The target was mouse thioredoxin-like protein 4A.

Target sequence: MSYMLPHLHNGWQVDQAILSEEDRVVVIRFGHDWDPTCMKMDEVLYSIAEKVKNFAVIYLVDITEVPDFNKMYELYDPCTVMFFFRNKHIMIDLGTGNNNKINWAMEDKQEMVDIIETVYRGARKGRGLVVSPKDYSTKYRY

Starting binder: GSPAHAAEARAFLERFPQFRALPPEDQALFIELMRLIIADGPDREIRKLARRAYAILRRRQGDAGYPLFHWIRLARQRLNYERRLQ

Modelled complex:
């Protein structure tokens, strides 16, 4: 649940979180805890946090409290999930045409685990772009 | 490194009062960090210098130093994105 996951409260904290992880994917949900789409995503993220803790860490960011990234990451959707590894934004080809982020409520826990693991394996090899194990083009195409 | 990349790095950094206010030895670190970013240098070395750059700005300038660090991060993200699309 949103209040059960750690929050970052300013740009310094976001940048420090992304910068500090040596061997784990930094997963950031940008949005609002009160938004219905974020609430669905956060339930999944909370439910998997322990399962992925060896290779990922999950943070929540309120985009009004921390507006610093809104223009660069085009945080115009109600819910955005992005992945970072060793101070680098990791892109993922989801088949949707948007490789920069997940901007819908991904409700399947195992699909989110598989995505995070794929990002981890690719990023460790030095890749900045990975391919999602599942194609979302038939459901979330843009 | 490349002299052109170092010149480009300084040109970018000179736009920021936060950089101009740093002593020369700290400026040299920021130039090297930005040079590596421009050159698509080793991720490990970029991260090492970024951690040091973060610490310098926090210590010397507090919250006022954040715009410089933020813009270095944004510059790297834009370059990474452009390289991916090629």
């Amino acid at each position: 649940m949103s209040y059960m996951l750690p929050h970052l409260h300013n740009g310094w904290q976001v940048d420090q979180a992304i910068l500090s992880e040596e061997d784990r994917v930094v997963v950031i949900r940008f949005g609002h805890d009160w938004d219905p789409t974020c609430m669905k995503m956060d339930e999944v993220l909370y439910s998997i946090a322990e399962k992925v803790k060896n290779f990922a860490v999950i943070y929540l960011v309120d985009i009004t409290e921390v507006p610093d990234f809104n223009k660069m990451y085009e945080l115009y959707d109600p819910c955005t999930v992005m992945f970072f590894f060793r101070n680098k934004h990791i892109m993922i080809d989801l088949g949707t045409g948007n490789n920069n982020k997940i901007n819908w409520a991904m409700e399947d826990k195992q699909e989110m685990v598989d995505i995070i693991e794929t990002v981890y394996r690719g990023a460790r090899k030095g890749r900045g772009l990975v391919v999602s194990p599942k194609d979302y083009s038939t459901k979330y195409r843009y | 490194g490349s002299p052109a990349h170092a010149a480009e790095a300084r040109a970018f950094l000179e736009r920021f009062p936060q950089f101009r206010a740093l002593p020369p030895e700290d400026q040299a670190l920021f130039i090297e960090l930005m040079r590596l970013i421009i050159a698509d240098g080793p991720d490990r070395e970029i991260r090492k210098l970024a951690r040091r750059a973060y610490a310098i700005l926090r210590r010397r300038q507090g919250d006022a130093g954040y715009p410089l660090f933020h813009w270095i991060r944004l510059a790297r993200q834009r370059l990474n994105y452009e390289r991916r699309l090629q």

Every structure here, and every gain, loss or tie in binding, was computed rather than measured.

## Mutant 1: Leu74Ala

The first substitution shortened Leu74 in the binder's fifth helix. Its original contacts were unknown, because the starting design could not be placed reliably on the target. For Leu74Ala, the model expected binding to rise sharply, and this became the running best. Ala74 rested against target Met72, suggesting that the helix approached too closely there to accommodate leucine.

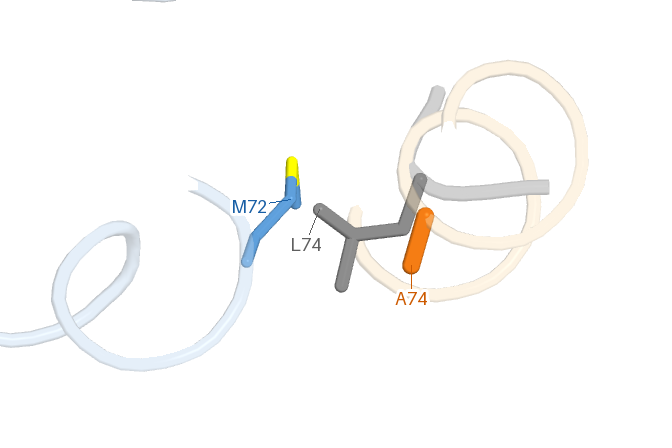
Leu74Ala beside target Met72, with the old side chain gray, the new one orange and target residues blue. In every panel, a dashed line is a polar contact in that particular model; some don't hold up in repeat predictions, and the text doesn't count them.

## Mutant 2: Gln77Asp

On the same helix, Gln77 touched target Met72 and Tyr73 and hydrogen-bonded to His89. According to the prediction, the Gln77Asp variant bound far worse than the running best. Asp77 hydrogen-bonded to target Tyr73 and the His89 backbone, while binder Tyr54 lost interactions with target Trp12 and Asp15. In this background, the new bonds may have come at the expense of fit elsewhere.

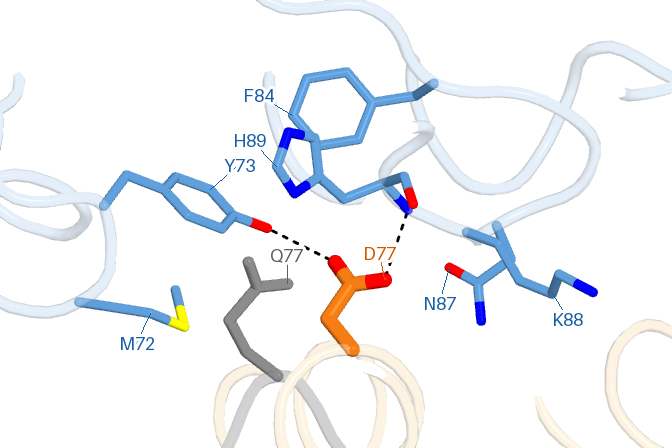
Gln77Asp with target Met72, Tyr73, Lys88 and His89.

## Mutant 3: Ala50Met and Arg76Phe

Ala50, in the binder's fourth helix, grazed target Leu19 and Asn87. Arg76, in the fifth, hydrogen-bonded to the target's Asn87 backbone and lay against Lys88. With Ala50Met and Arg76Phe, the complex was predicted to form less readily. Met50 met target Leu19, and Phe76 touched Asn87 and Lys88 without the hydrogen bond. Binder Arg47 also lost its bonds to the target backbone, though either substitution could have been responsible.

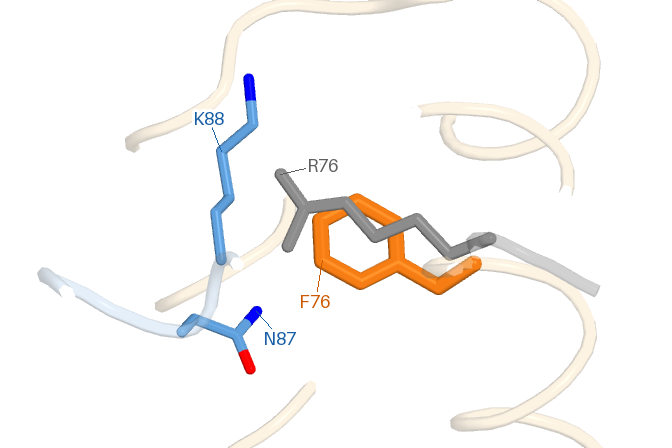
Arg76Phe beside target Asn87 and Lys88.

## Mutant 4: Arg76Phe and Tyr81Arg

Here Arg76Phe accompanied Tyr81Arg, which removed a fifth-helix ring lying against target Met91 and Asn100. The variant was computed to bind worse than the running best. Phe76 again lacked the backbone bond, and Arg81 only brushed target Met72, Tyr73, His89 and Asn100, perhaps too little to repay what was lost.

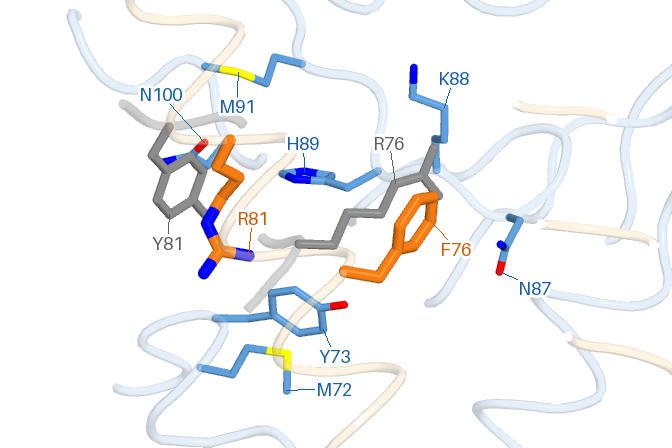
Tyr81Arg and Arg76Phe with target Asn87, Lys88, Met91 and Asn100.

## Mutant 5: Ala50Trp and Arg58Pro

Both substitutions fell in the fourth helix, where Ala50 sat near target Leu19 and binder Arg58 leaned on target Trp12. Together they rendered the binder less potent in the prediction. Trp50 reached target Leu19 and Asn87, and Pro58 still touched Trp12, but binder Asp63 and Tyr66 lost hydrogen bonds to the target. Tryptophan's bulk or proline's distortion of the helix could explain this.

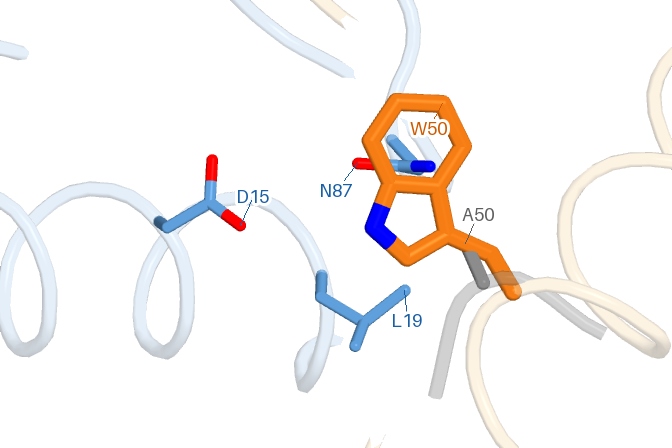
Ala50Trp near target Asp15, Leu19 and Asn87.

## Mutant 6: Arg76Phe

Arg76Phe now came alone, removing the arginine bonded to the target's Asn87 backbone. In this binder, it greatly reduced predicted binding. Phe76 touched only Asn87, the binder shifted, and its Arg47 lost hydrogen bonds to target Leu19 and Ser20. Arg76 apparently helped orient this version of the binder.

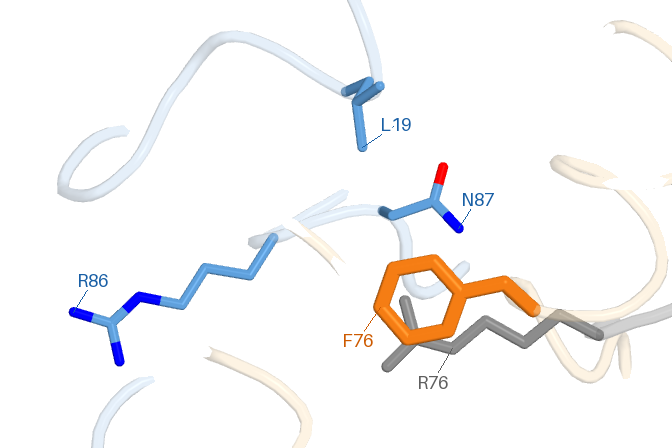
Arg76Phe near target Leu19, Arg86 and Asn87, with the old binder superimposed on the new pose.

## Mutant 7: Arg47Lys

From the fourth helix, Arg47 hydrogen-bonded to the backbone of target Leu19 and Ser20 and touched Glu22, Arg86 and Asn87. For Arg47Lys, the model expected binding to fall steeply. No reliable complex emerged. Lysine kept the charge, so arginine's reach and its fan of hydrogen-bond donors were probably what mattered.

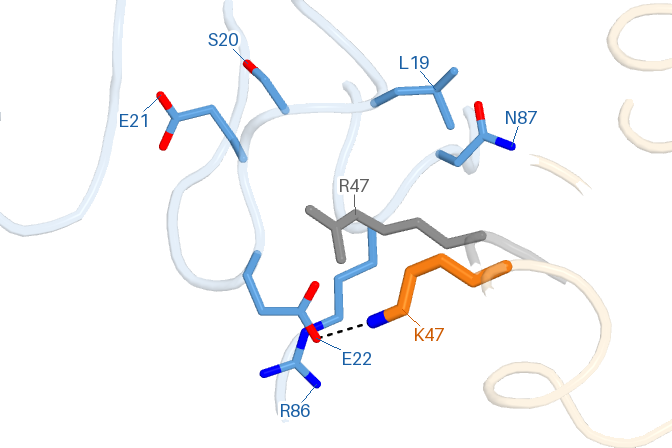
Arg47Lys among target Leu19, Ser20, Glu22, Arg86 and Asn87.

## Mutant 8: Tyr81Arg and Arg84Thr

Near the binder's C terminus, Tyr81 and Arg84 both touched target Met91. Arg84 also bonded to the target's Gly128 backbone and sat near its positively charged Lys88. According to the prediction, the double mutant bound better, and it became the running best. Arg81 formed a salt bridge with target Glu74, while Thr84 kept the Met91 contact. The new charge pair, relief of repulsion, or both may have helped.

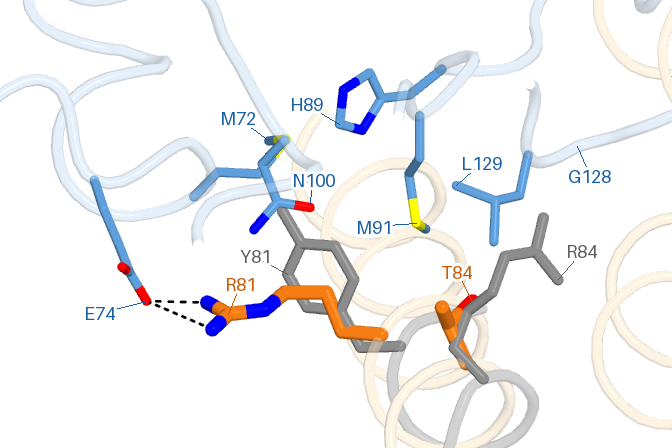
Arg84Thr and Tyr81Arg with target Glu74, Met91, Asn100 and Gly128.

## Mutant 9: Arg44Gln and Phe69Asn

Binder Arg44, in the fourth helix, lay against target Arg86, while binder Phe69, in the fifth, covered target Trp12, Asp15 and Leu19. Upon these substitutions, the modelled complex formed much less readily and had no dependable geometry. Replacing a ring on a largely hydrophobic patch with a small amide seemed the likelier cause, though neither change was tested alone.

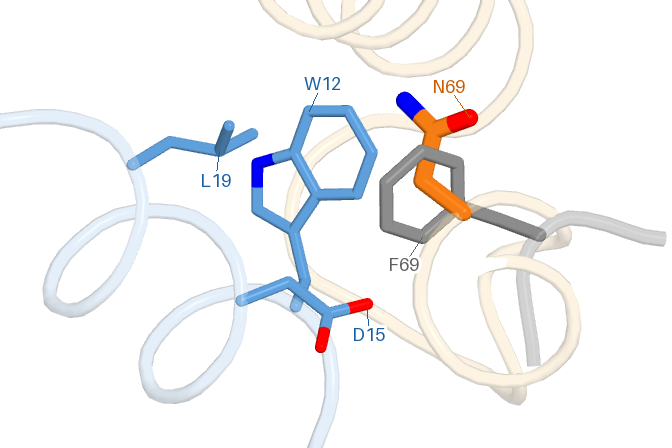
Phe69Asn facing target Trp12, Asp15 and Leu19.

## Mutant 10: Asp63Ile and Tyr66Arg

Early in the binder's fifth helix, Asp63 hydrogen-bonded to target Trp12. Its neighbor Tyr66 bonded to target Gly11 and Asp15 and touched Trp12 and Asp68. The variant carrying Asp63Ile and Tyr66Arg was predicted to bind far worse, and its placement was uncertain. Isoleucine's side chain cannot hydrogen-bond and arginine poorly mimics a phenol ring, so either may have contributed.

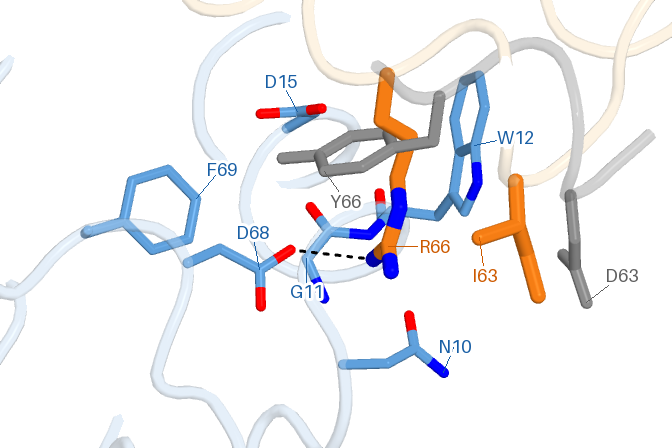
Tyr66Arg and Asp63Ile around target Gly11, Trp12, Asp15 and Asp68.

## Mutant 11: Ala50Met

Ala50Met alone enlarged the residue that skimmed target Leu19 and Asn87. It rendered the binder less potent, as modelled. Met50 pressed against Leu19, and binder Arg47 lost its bond to that residue's backbone while gaining a salt bridge with target Glu22. The added bulk probably nudged Arg47 out of place.

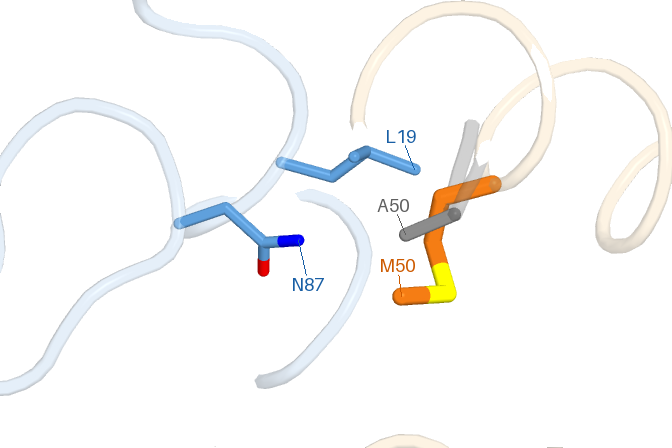
Ala50Met beside target Leu19 and Asn87.

## Mutant 12: Arg76Phe

The arginine beside target Asn87 and Lys88 was replaced again, now in a binder carrying Arg81 and Thr84. Here, Arg76Phe left predicted binding about the same, and it was not kept. Phe76 touched both target residues without the hydrogen bond. The altered C terminus may have made Arg76 dispensable, although the contacts did not show how.

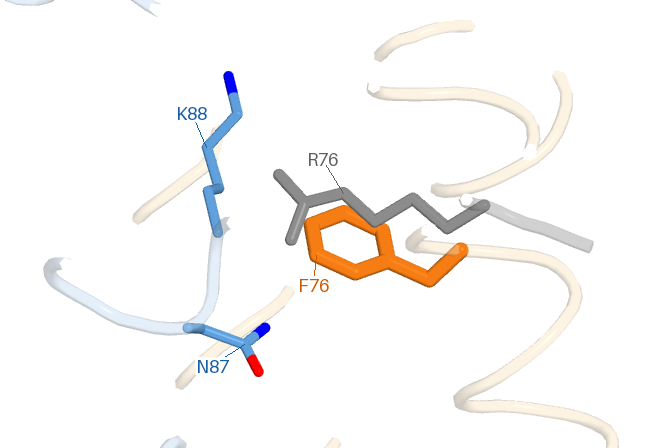
Arg76Phe alongside target Asn87 and Lys88.

## Mutant 13: Arg73Tyr and Thr84Trp

Midway along the fifth helix, Arg73 formed a salt bridge with target Asp15, bonded to Asn87 and touched Ile18 and Met72. Binder Thr84 rested on target Met91. For Arg73Tyr with Thr84Trp, the model expected binding to fall sharply. The new tyrosine hydrogen-bonded to the target's own Tyr73, and Trp84 spread across target Met91 and Arg127 through Leu129. These contacts probably could not replace the salt bridge, though the tryptophan may itself have hurt.

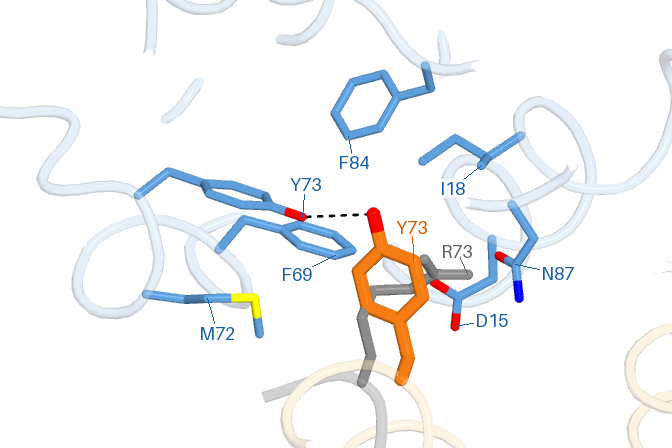
Arg73Tyr among target Asp15, Ile18, Met72, Tyr73 and Asn87.

## Mutant 14: Tyr66Asp and Arg73Ile

Binder Tyr66 and Arg73 both engaged target Asp15. According to the prediction, the variant with Tyr66Asp and Arg73Ile bound far worse than the running best. It gave no trustworthy structure, but removing both partners of that carboxylate and placing another negative charge nearby was a plausible cause.

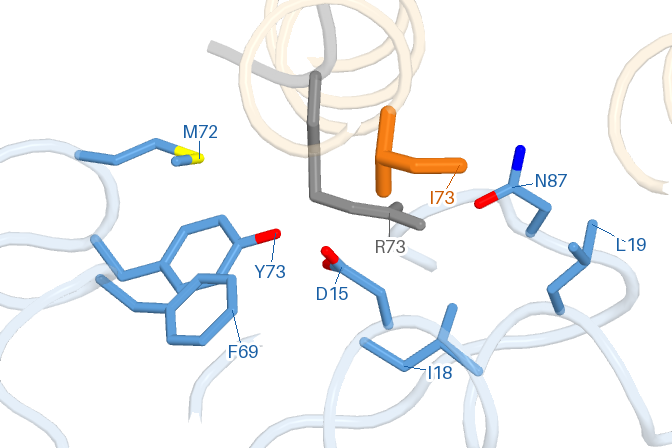
Arg73Ile near target Asp15, Ile18, Met72 and Asn87.

## Mutant 15: Arg44Lys and Ala74Met

Binder Arg44 adjoined target Arg86, and binder Ala74 adjoined target Met72. With Arg44Lys and Ala74Met, the complex was predicted to form far less readily, and the binder found no convincing position. Crowding at position 74 would match the behavior of the starting leucine, though Lys44 could not be ruled out.

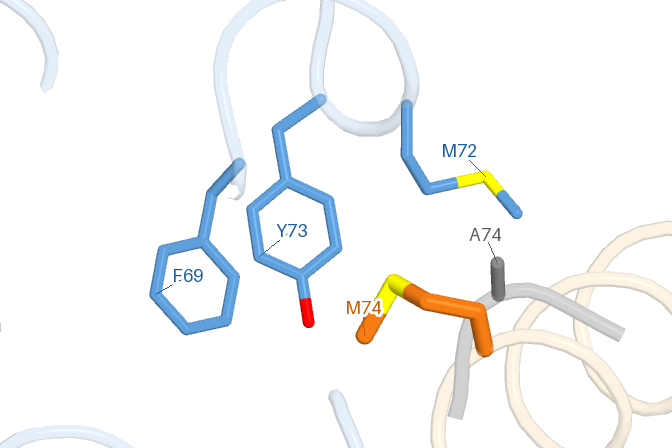
Ala74Met facing target Phe69, Met72 and Tyr73.

## Mutant 16: Arg51Lys and Gln77Asp

Arg51, in the fourth helix, lay on target Leu19, while binder Gln77 contacted target Met72, Tyr73 and His89. The double mutant was predicted to bind better and became the running best. Lys51 kept the Leu19 contact, and Asp77 hydrogen-bonded to target Tyr73. Binder His70 and Arg73 gained bonds to the target backbone at Asp68 and Asn87, respectively, while binder Arg81 lost its salt bridge. Given mutant 2, the effect of Asp77 apparently depended on Lys51, the altered C terminus, or both.

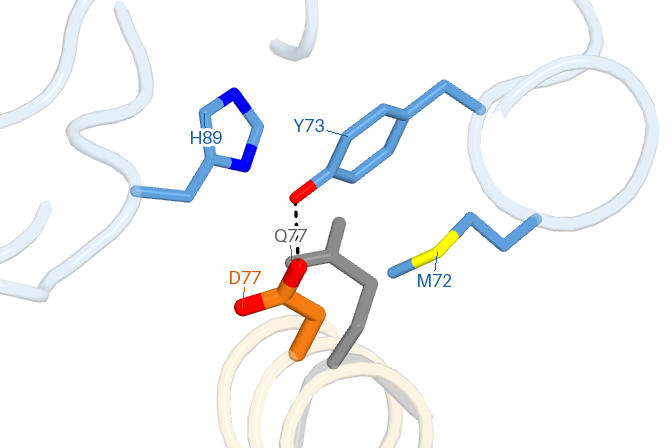
Gln77Asp beside target Met72, Tyr73 and His89.

## Mutant 17: Asp77Phe

Asp77Phe replaced the carboxylate bonded to target Tyr73 with a ring. It rendered the binder neither clearly more nor less potent in the prediction, and was not kept. Phe77 touched target Met72, Tyr73, His89 and Asn100, and binder Arg81 regained its salt bridge, perhaps offsetting the lost hydrogen bonding.

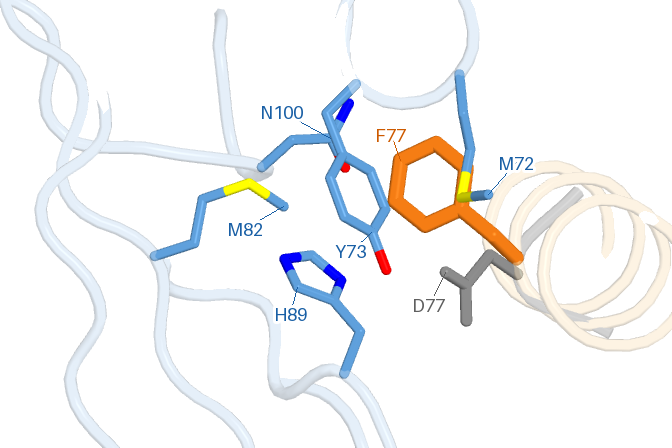
Asp77Phe among target Met72, Tyr73, His89 and Asn100.

## The overall best and what the target wants

Mutant 16 ranked highest, with predicted binding far better than the start and a confidently modelled interface. It carried Arg51Lys, Leu74Ala, Gln77Asp, Tyr81Arg and Arg84Thr.

Final binder: GSPAHAAEARAFLERFPQFRALPPEDQALFIELMRLIIADGPDREIRKLAKRAYAILRRRQGDAGYPLFHWIRAARDRLNRERTLQ

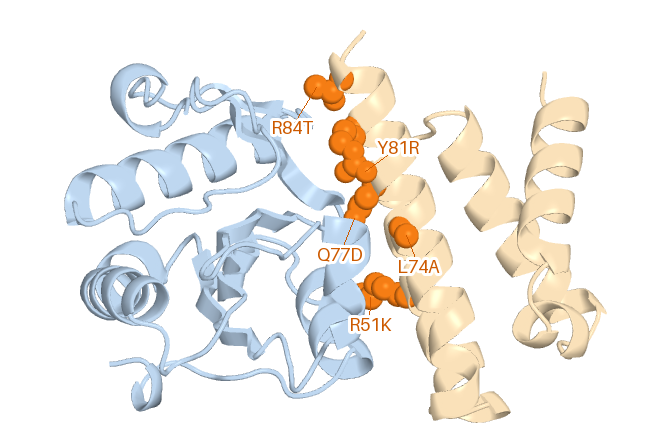
The final complex, with the target pale blue, the binder pale orange and side chains differing from the start as orange spheres.

The predictions favored a binder that covered target Trp12, Asp15 and Leu19 with aromatic residues at 54, 66 and 69, supported by a hydrogen-bond acceptor at 63. They also favored arginine at 47, to reach the target backbone, and at 73, to pair with target Asp15. Of these positions, only 47 was tested alone, and 54 was never varied.

Binder positions 74 and 50 did best with alanine. Arginine at 81 and threonine at 84 were favored as a pair. Positions 76 and 77 depended on context: arginine was the safer choice at 76, while aspartate and phenylalanine served about equally at 77 in the final background. The predictions argued against adding bulk at 50 or 74, using lysine at 47, or stripping target Trp12 and Asp15 of their partners.